Side-chain swaps in a nanobody designed against phosphocarrier protein HPr

The starting design was a 120-residue nanobody modelled against a mostly helical face of phosphocarrier protein HPr from Eubacteriales. All structures and outcomes described here came from computational prediction rather than measurement, and real binding may differ.

Target sequence: MTEREIQFSNMEEILQFCSICKKMDADIDVKNGKKWIDGKSLLGLMSLDMGDRLKLVVHGEDEESVDRYFGSFLRKNQS

Starting nanobody: EVQLVESGGGLVQAGGSLRLSCAASGFSIIDSALYWYRQAPGKEREWVAAILDDDETVYADSVKGRFTISRDNSKNTVYLQMNSLKPEDTAVYYCNVTDISDPGNRPSYWGQGTQVTVSS

Modelled complex:
């Protein structure tokens, strides 16, 4: 299990993120506090607020692969 | 060489319809995510519709029920059927194709755009 903090800045990022998740065989979750969303569910991802601090949870991939696939979504400095 | 060519834009009165086409060459759209975007003068480009590589379709709220994205793999072409057009739909419309066969290397291609103008 690999966890990373991510953020979406616009709809383009959400669309790209979902497309990546759908190509992977791994289980992928996106969490916003109590709410968690299947990374392969575009409608679910569209319910997220832009700028929220989100947690990416990937099962069945190593950390290097997660960073290569999702590195562009890593949370930008917000504090 | 990869090329995307949009066509089908034009001037139409409110309530009218247009069908945009985006013909791809140099690659197959089968393993790609397909998108339509638009950019009105003085505004940022906004996403309009997507059809993903598993044929799931999704639309921006502003166009839901009026626009339909589709593709014809045999013609290597993606379409946007626009019905019940409103003046606020006036924009340059762009297709985007993103090859996602390797999630770690996602080349993305844009067309040059086609103008849609909706008069009141």
């Amino acid at each position: 299990m690999t966890e990373r903090e991510i953020q979406f800045s616009n709809m383009e990022e959400i669309l790209q993120f979902c497309s990546i998740c759908k190509k992977m065989d791994a289980d992928i979750d996106v969490k916003n506090g109590k709410k968690w969303i299947d990374g392969k569910s575009l409608l679910g991802l569209m319910s997220l607020d832009m700028g929220d601090r989100l947690k990416l949870v990937v099962h069945g991939e190593d950390e290097e692969s997660v960073d290569r696939y999702f590195g562009s979504f890593l949370r930008k400095n917000q504090s | 060489e990869v090329q995307l060519v949009e066509s089908g834009g034009g001037l139409v009165q409110a309530g009218g319809s247009l069908r945009l086409s985006c013909a791809a060459s140099g690659f197959s759209i089968i393993d790609s995510a397909l998108y339509w975007y638009r950019q009105a003068p003085g505004k940022e480009r906004e996403w309009v519709a997507a059809i993903l590589d598993d044929d799931e379709t999704v639309y921006a709220d502003s166009v839901k029920g009026r626009f339909t994205i589709s593709r014809d793999n045999s013609k290597n072409t993606v379409y946007l059927q626009m019905n019940s057009l409103k003046p606020e739909d006036t924009a340059v419309y762009y297709c985007n194709v993103t090859d996602i066969s390797d999630p770690g290397n996602r080349p993305s291609y844009w067309g040059q755009g086609t103008q849609v103008t909706v008069s009141s």

Residues are numbered sequentially along each chain, not by an antibody scheme. In CDR1, the binder's Tyr35 lay against target Leu15 and hydrogen-bonded to Ser19. From the framework, Tyr37 and Arg45 met target Glu12, while Trp47 covered target Met11 and Leu15. In CDR2, Asp53 formed a salt bridge with target Lys23, and Asp54 and Glu56 with Lys22; Leu52 also touched that lysine, and Val58 rested on target Leu42 and Met46. CDR3 reached target Ser19, Ile20, Lys23, Arg68 and Tyr69. Each design was made by swapping binder residues in the running best, initially this starting design, and was compared with it.

1. The first design combined D53E/E56Q in CDR2 with P103L in CDR3. Asp53 and Glu56 had paired with target Lys23 and Lys22, and Pro103 had touched target Tyr69. The combination was predicted to be harmless but no improvement, and was not kept. Leu103 extended to target Ile20 and Lys23, while Glu53 and Gln56 hydrogen-bonded to target Ser19 and Lys22. Their former salt bridges vanished, as did one from binder Asp102 to target Arg68, possibly offsetting the added packing.

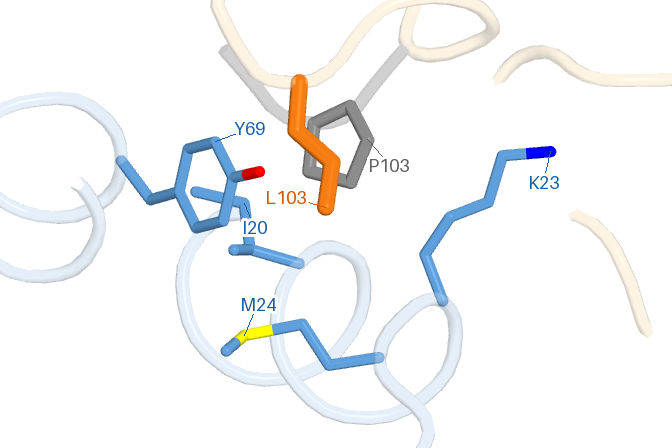
P103L beside target Ile20, Lys23, Met24 and Tyr69, with the old side chain gray, the new one orange and target residues blue. Throughout, dashed lines are the polar contacts of just the one model drawn; the text goes by what most predictions agree on, which may be fewer bonds.

2. In A33L/D55G/P103L, Ala33 of CDR1 had only grazed target Ser19, Asp55 had no steady partner, and Pro103 had rested on target Tyr69. The calculation favored this design, which became the running best. Leu33 lay against target Gln16 and Ser19, Leu103 spanned target Ile20, Lys23 and Tyr69, and Gly55 made no lasting contact. The larger nonpolar side chains probably filled spare room, although no swap was isolated. Binder Arg45 lost its salt bridge to target Glu12.

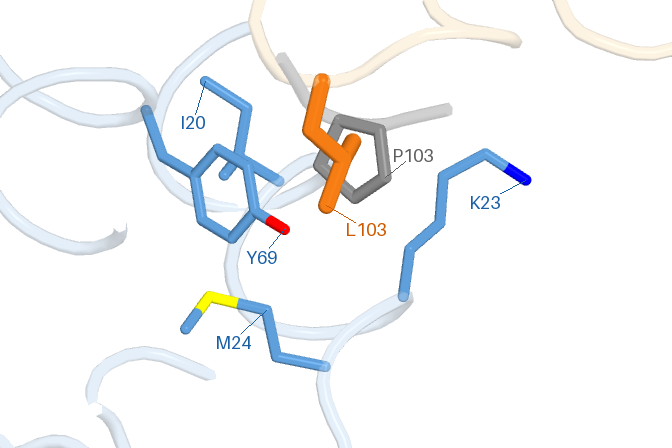
P103L with target Ile20, Lys23, Met24 and Tyr69.

3. E56F replaced a CDR2 glutamate that paired with target Lys22 and touched Leu42. Predicted stability hardly moved, and the glutamate stayed. Phe56 kept the leucine contact without the salt bridge, suggesting that this charge pair was dispensable, at least when a nonpolar ring took its place.

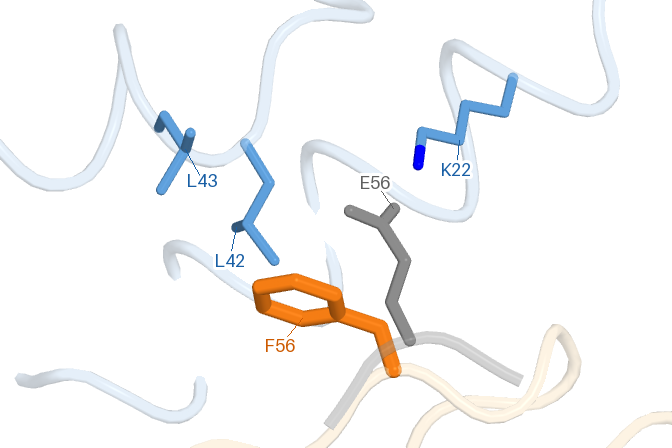
E56F with target Lys22, Leu42 and Leu43.

4. L52N/L103D altered two leucines, Leu52 on target Leu15 and Leu103 on target Ile20, Lys23 and Tyr69. The pair was predicted to destabilize the complex and was dropped. Asn52 only brushed target Ser19 and Lys22, Asp103 scarcely reached target Arg68, and binder Asp31 lost a salt bridge to target Lys23. These polar side chains were probably poor covers for hydrophobic surface, though their separate costs were unknown.

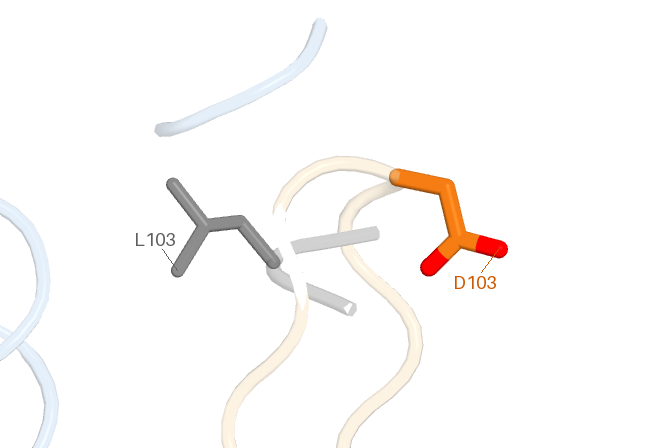
L103D, with the earlier binder laid onto the new pose and no target residue close enough to be drawn.

5. G104A/R106N changed CDR3, where Gly104 had skimmed target Arg68 and Tyr69. Arg106 had lain against target Gln16 and Ile20, hydrogen-bonding to Gln16, Ser72 and the Tyr69 backbone. The calculation neither favored nor disfavored the design, so the running best stood. Ala104 settled against target Arg68 and Tyr69, while Asn106 retained only the Gln16 bond. A gain at one position may have balanced a loss at the other.

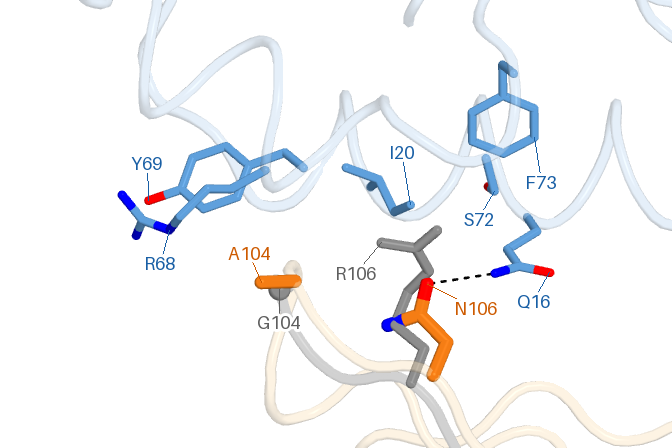
G104A/R106N with target Gln16, Ile20, Arg68, Tyr69, Ser72 and Phe73.

6. Y35W enlarged the CDR1 aromatic that lay on target Glu12 and Leu15. This single swap was predicted to stabilize the complex and was carried forward. Trp35 kept the same partners, while binder Leu33 and Val58 now also met target Leu15, and binder Leu52 reached target Lys22. The broader indole ring plausibly helped a hydrophobic cluster close around the target leucine.

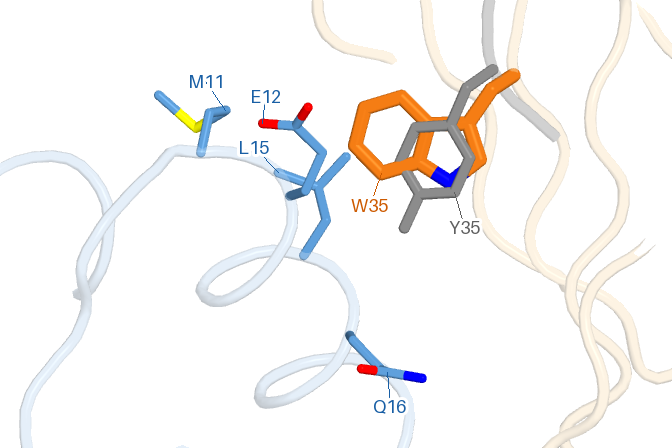
Y35W with target Met11, Glu12, Leu15 and Gln16.

7. In L103F/R106Q, the leucine had covered target Ile20, Lys23 and Tyr69, and the arginine had touched Ile20 and bonded to Ser72 and the Tyr69 backbone. The design was disfavored by the calculation and set aside. Phe103 kept the leucine's partners, whereas Gln106 stayed on target Ile20 but bonded to Gln16 instead. Because the shorter Asn106 had been tolerated in design 5, a poorer fit of the ring at 103 was a plausible but unproven cause.

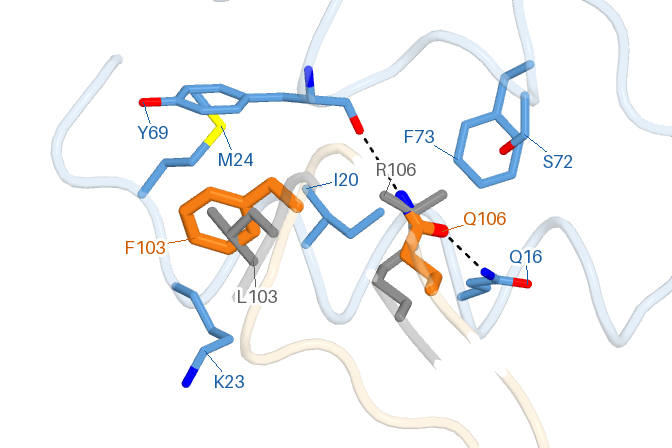
L103F/R106Q with target Gln16, Ile20, Lys23, Met24, Tyr69, Ser72 and Phe73.

8. T98V/I100L made two conservative changes in CDR3, where Thr98 had been at the edge of target Gln16 and Ile100 against target Ser19 and Lys23. Together they were predicted to be helpful, giving a new running best. Both positions kept their partners, so the contacts did not explain the gain.

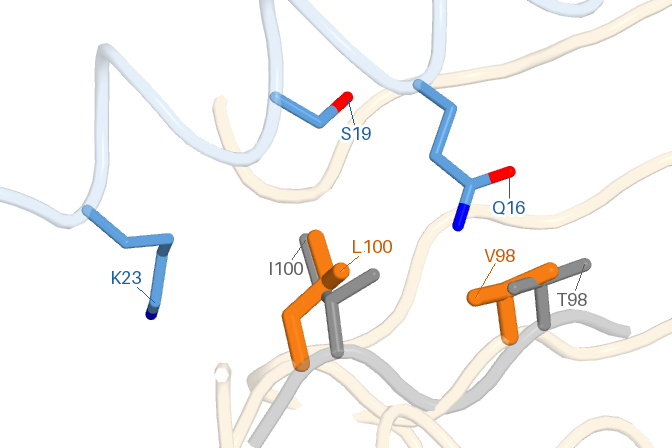
T98V/I100L with target Gln16, Ser19 and Lys23.

9. D102V replaced a CDR3 aspartate that by then had no steady contact with the target. The swap was predicted to be very harmful and was rejected. Val102 had no partner either, but neighboring Leu103 lost its hold on target Ile20 and Lys23. The aspartate may have supported the loop's shape, or supplied useful negative charge near a basic surface.

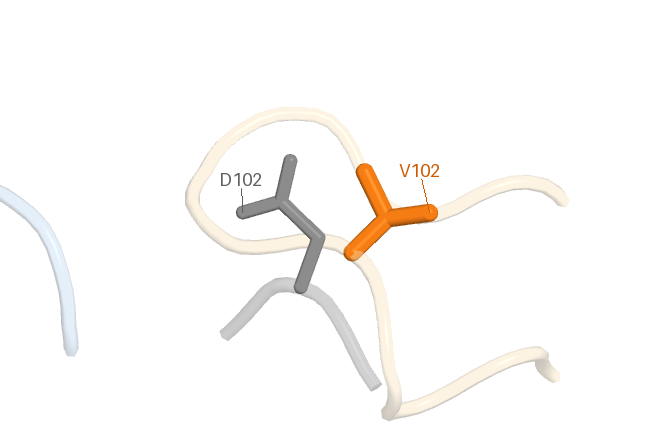
D102V, with no target residue near enough to be drawn.

10. L103Y/R106K again changed the leucine on target Ile20, Lys23 and Tyr69, and the arginine that touched Ile20 and bonded to the Tyr69 backbone. Predicted stability fell, and neither swap was retained. Tyr103 met the same residues as the leucine, while Lys106 lay on target Gln16 and Ile20 without the backbone bond. As in design 7, the ring, the lost bond or both could have been responsible.

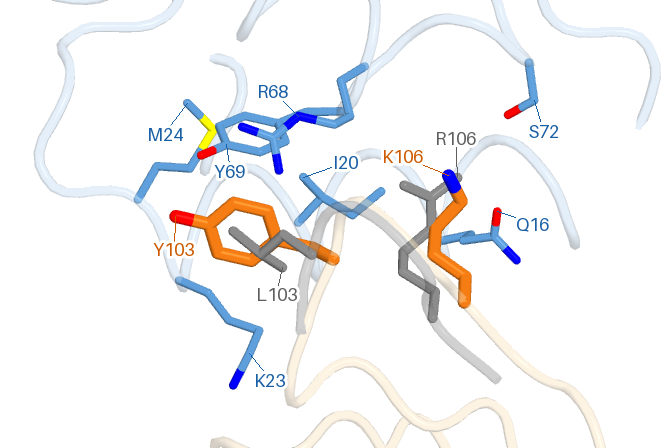
L103Y/R106K with target Gln16, Ile20, Lys23, Met24, Arg68, Tyr69 and Ser72.

11. L52V/D54H/E56A changed the CDR2 residues surrounding target Lys22. Leu52 had touched it and target Leu15, both acids had formed salt bridges with it, and Glu56 had also met target Leu42. The calculation strongly disfavored the design, and it was discarded. Val52 kept only target Leu15, His54 and Ala56 had no steady partners, and binder Asp53 lost its pairing with target Lys23. Since Glu56 alone had been replaceable, losing Asp54, or all the contacts around the lysine at once, probably mattered more.

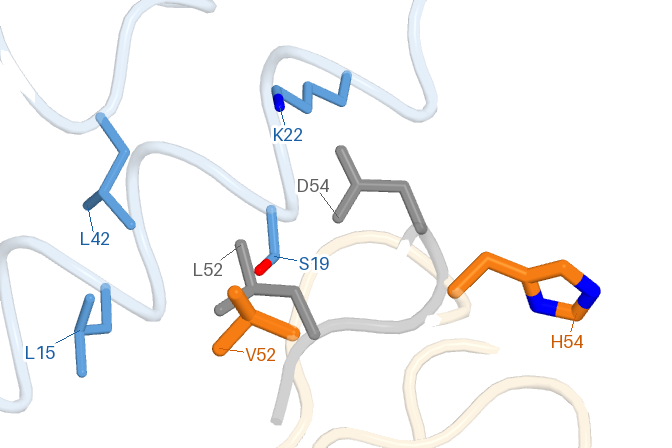
L52V/D54H with target Leu15, Ser19, Lys22 and Leu42.

12. In L52N/L100F, Leu52 had lain on target Leu15 and Lys22, and Leu100 on target Ser19 and Lys23. The pair was predicted to be essentially neutral and was not adopted. Asn52 made only glancing contacts, while Phe100 spread to target Gln16 and Ile20 as well. Either the ring compensated, or Asn52 cost little and Asp103 had been the main liability in design 4.

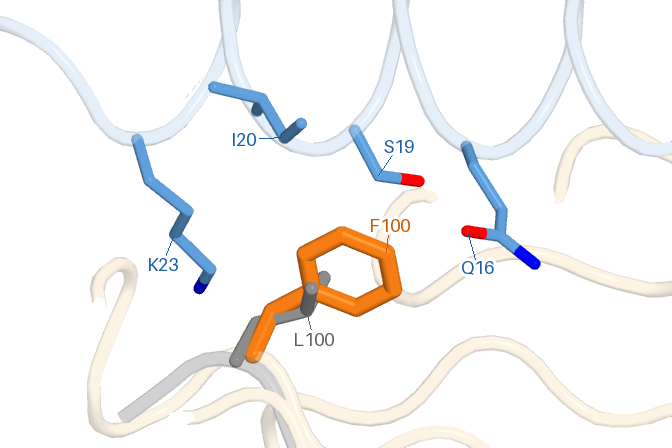
L100F with target Gln16, Ser19, Ile20 and Lys23.

13. D53S/R106Y replaced the aspartate paired with target Lys23 and the arginine that met target Ile20 and the Tyr69 backbone. A more stable complex was predicted, and this became the running best. Ser53 had no steady partner, but Tyr106 preserved both of the arginine's interactions and also packed against target Tyr69. That added aromatic contact was the likelier source of the gain, although the swaps were not separated.

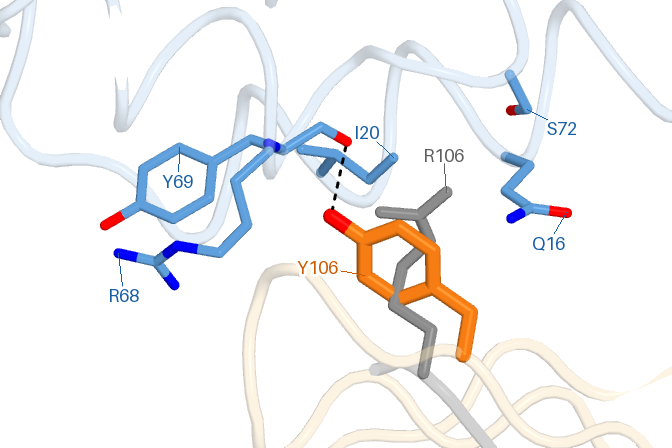
R106Y with target Gln16, Ile20, Arg68, Tyr69 and Ser72.

14. W35Y/L100I/G104P restored two starting residues and put proline in CDR3. Trp35 had covered target Glu12 and Leu15, Leu100 had touched target Ser19, and Gly104 had skimmed target Arg68 and Tyr69. The design was predicted to destabilize the complex severely and was dropped. Tyr35 added a bond to the target Glu12 backbone, Ile100 stayed on Ser19, and Pro104 pressed against Arg68 and Tyr69. However, binder Leu52 left target Leu15, and Tyr106 lost its Ile20 contact and backbone bond. Giving up tryptophan probably contributed, and proline may have distorted the loop.

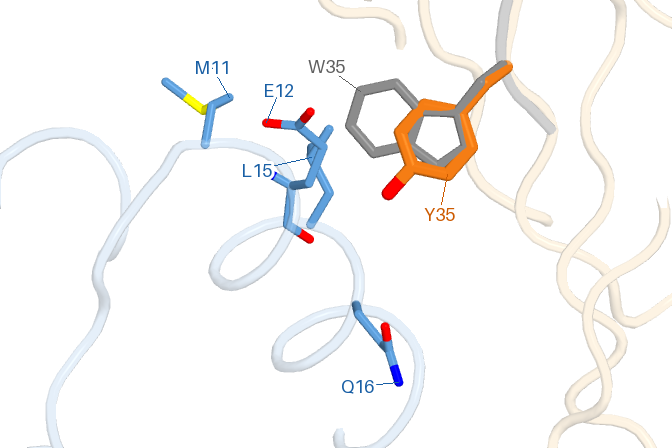
W35Y with target Met11, Glu12, Leu15 and Gln16.

15. S101G removed a CDR3 side chain that lay just within reach of target Lys23. The calculation was indifferent, and serine remained. Gly101 was equally peripheral, suggesting that the hydroxyl contributed little.

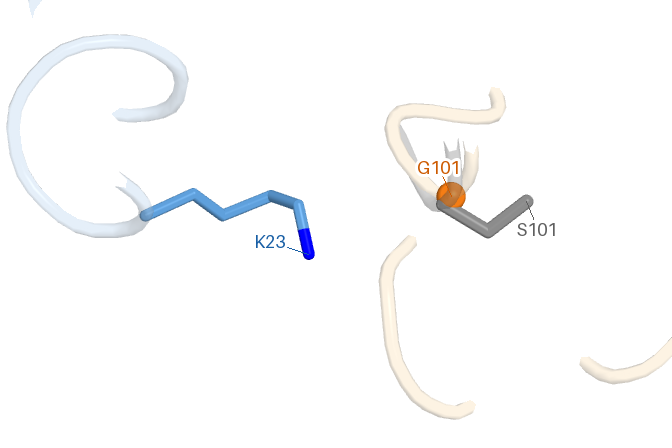
S101G with target Lys23.

16. L103Y/G104Y placed adjacent aromatics in CDR3. Leu103 had touched target Lys23 and Tyr69 and bonded through its backbone to target Arg68, while Gly104 had grazed Arg68 and Tyr69. The swaps were predicted to be harmful and were not kept. Tyr103 retained the packing but not the bond, Tyr104 lay on target Arg68, and binder Tyr106 no longer packed against target Tyr69. The rings may have crowded the loop, an effect that a new backbone bond from binder Leu100 to target Lys23 apparently did not offset.

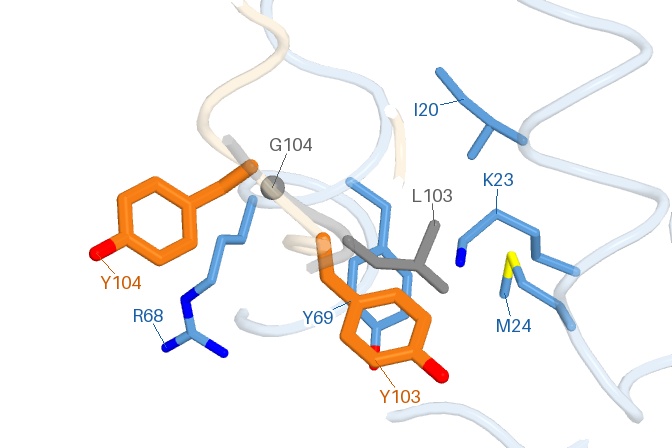
L103Y/G104Y with target Ile20, Lys23, Met24, Arg68 and Tyr69.

17. L33G removed the CDR1 side chain lying on target Leu15 and Gln16. It was heavily disfavored by the calculation, and leucine was retained. Gly33 barely reached target Ser19. Binder Leu52 and Val58 lost target Leu15, which binder Trp47 and Ala50 met instead, and Trp35 lost target Glu12. Leu33 therefore appeared to hold the surrounding cluster in place.

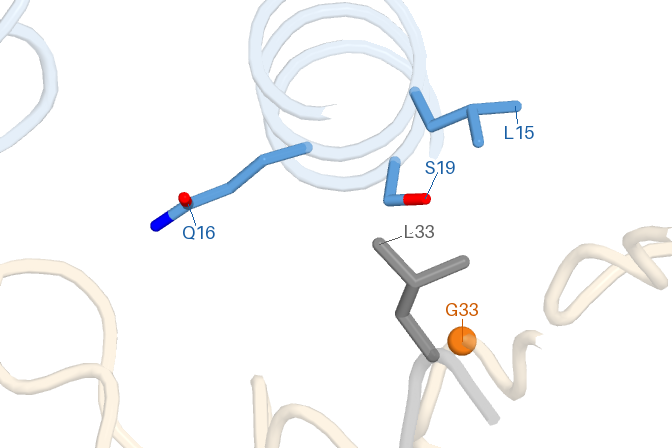
L33G with target Leu15, Gln16 and Ser19.

Design 13 was the best overall, carrying A33L/Y35W/D53S/D55G/T98V/I100L/P103L/R106Y. The calculation favored it by a wide margin over the start, and its interface was predicted with confidence.

Final nanobody: EVQLVESGGGLVQAGGSLRLSCAASGFSIIDSLLWWYRQAPGKEREWVAAILSDGETVYADSVKGRFTISRDNSKNTVYLQMNSLKPEDTAVYYCNVVDLSDLGNYPSYWGQGTQVTVSS

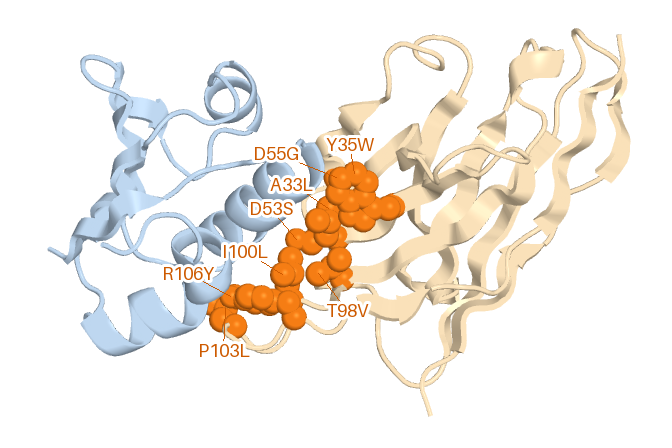
The whole final complex, with the target pale blue, the binder pale orange and side chains that differ from the start as orange spheres.

Against this target, the predictions favored two groups of hydrophobic contacts, with acidic residues alongside. Binder Leu33, Trp35, Leu52 and Val58 enclosed target Leu15, with the last two extending toward target Leu42. Single swaps supported a bulky nonpolar side chain at 33 and tryptophan over tyrosine at 35. Around target Ile20, Lys23 and Tyr69, the preferred CDR3 carried leucine at 103 and tyrosine at 106, with leucine at 100 on target Ser19, although these arrived in combined swaps. Binder Asp54 and Glu56 paired with target Lys22, and Asp31 with target Lys23.

The predictions argued against emptying position 33, stripping the contacts around target Lys22 all at once, and replacing Asp102 with valine, despite its lack of a steady partner. Every design with an aromatic or aspartate at binder position 103, or proline or tyrosine at 104, was also disfavored, though always alongside other swaps. Binder positions 53, 56 and 101 appeared more tolerant.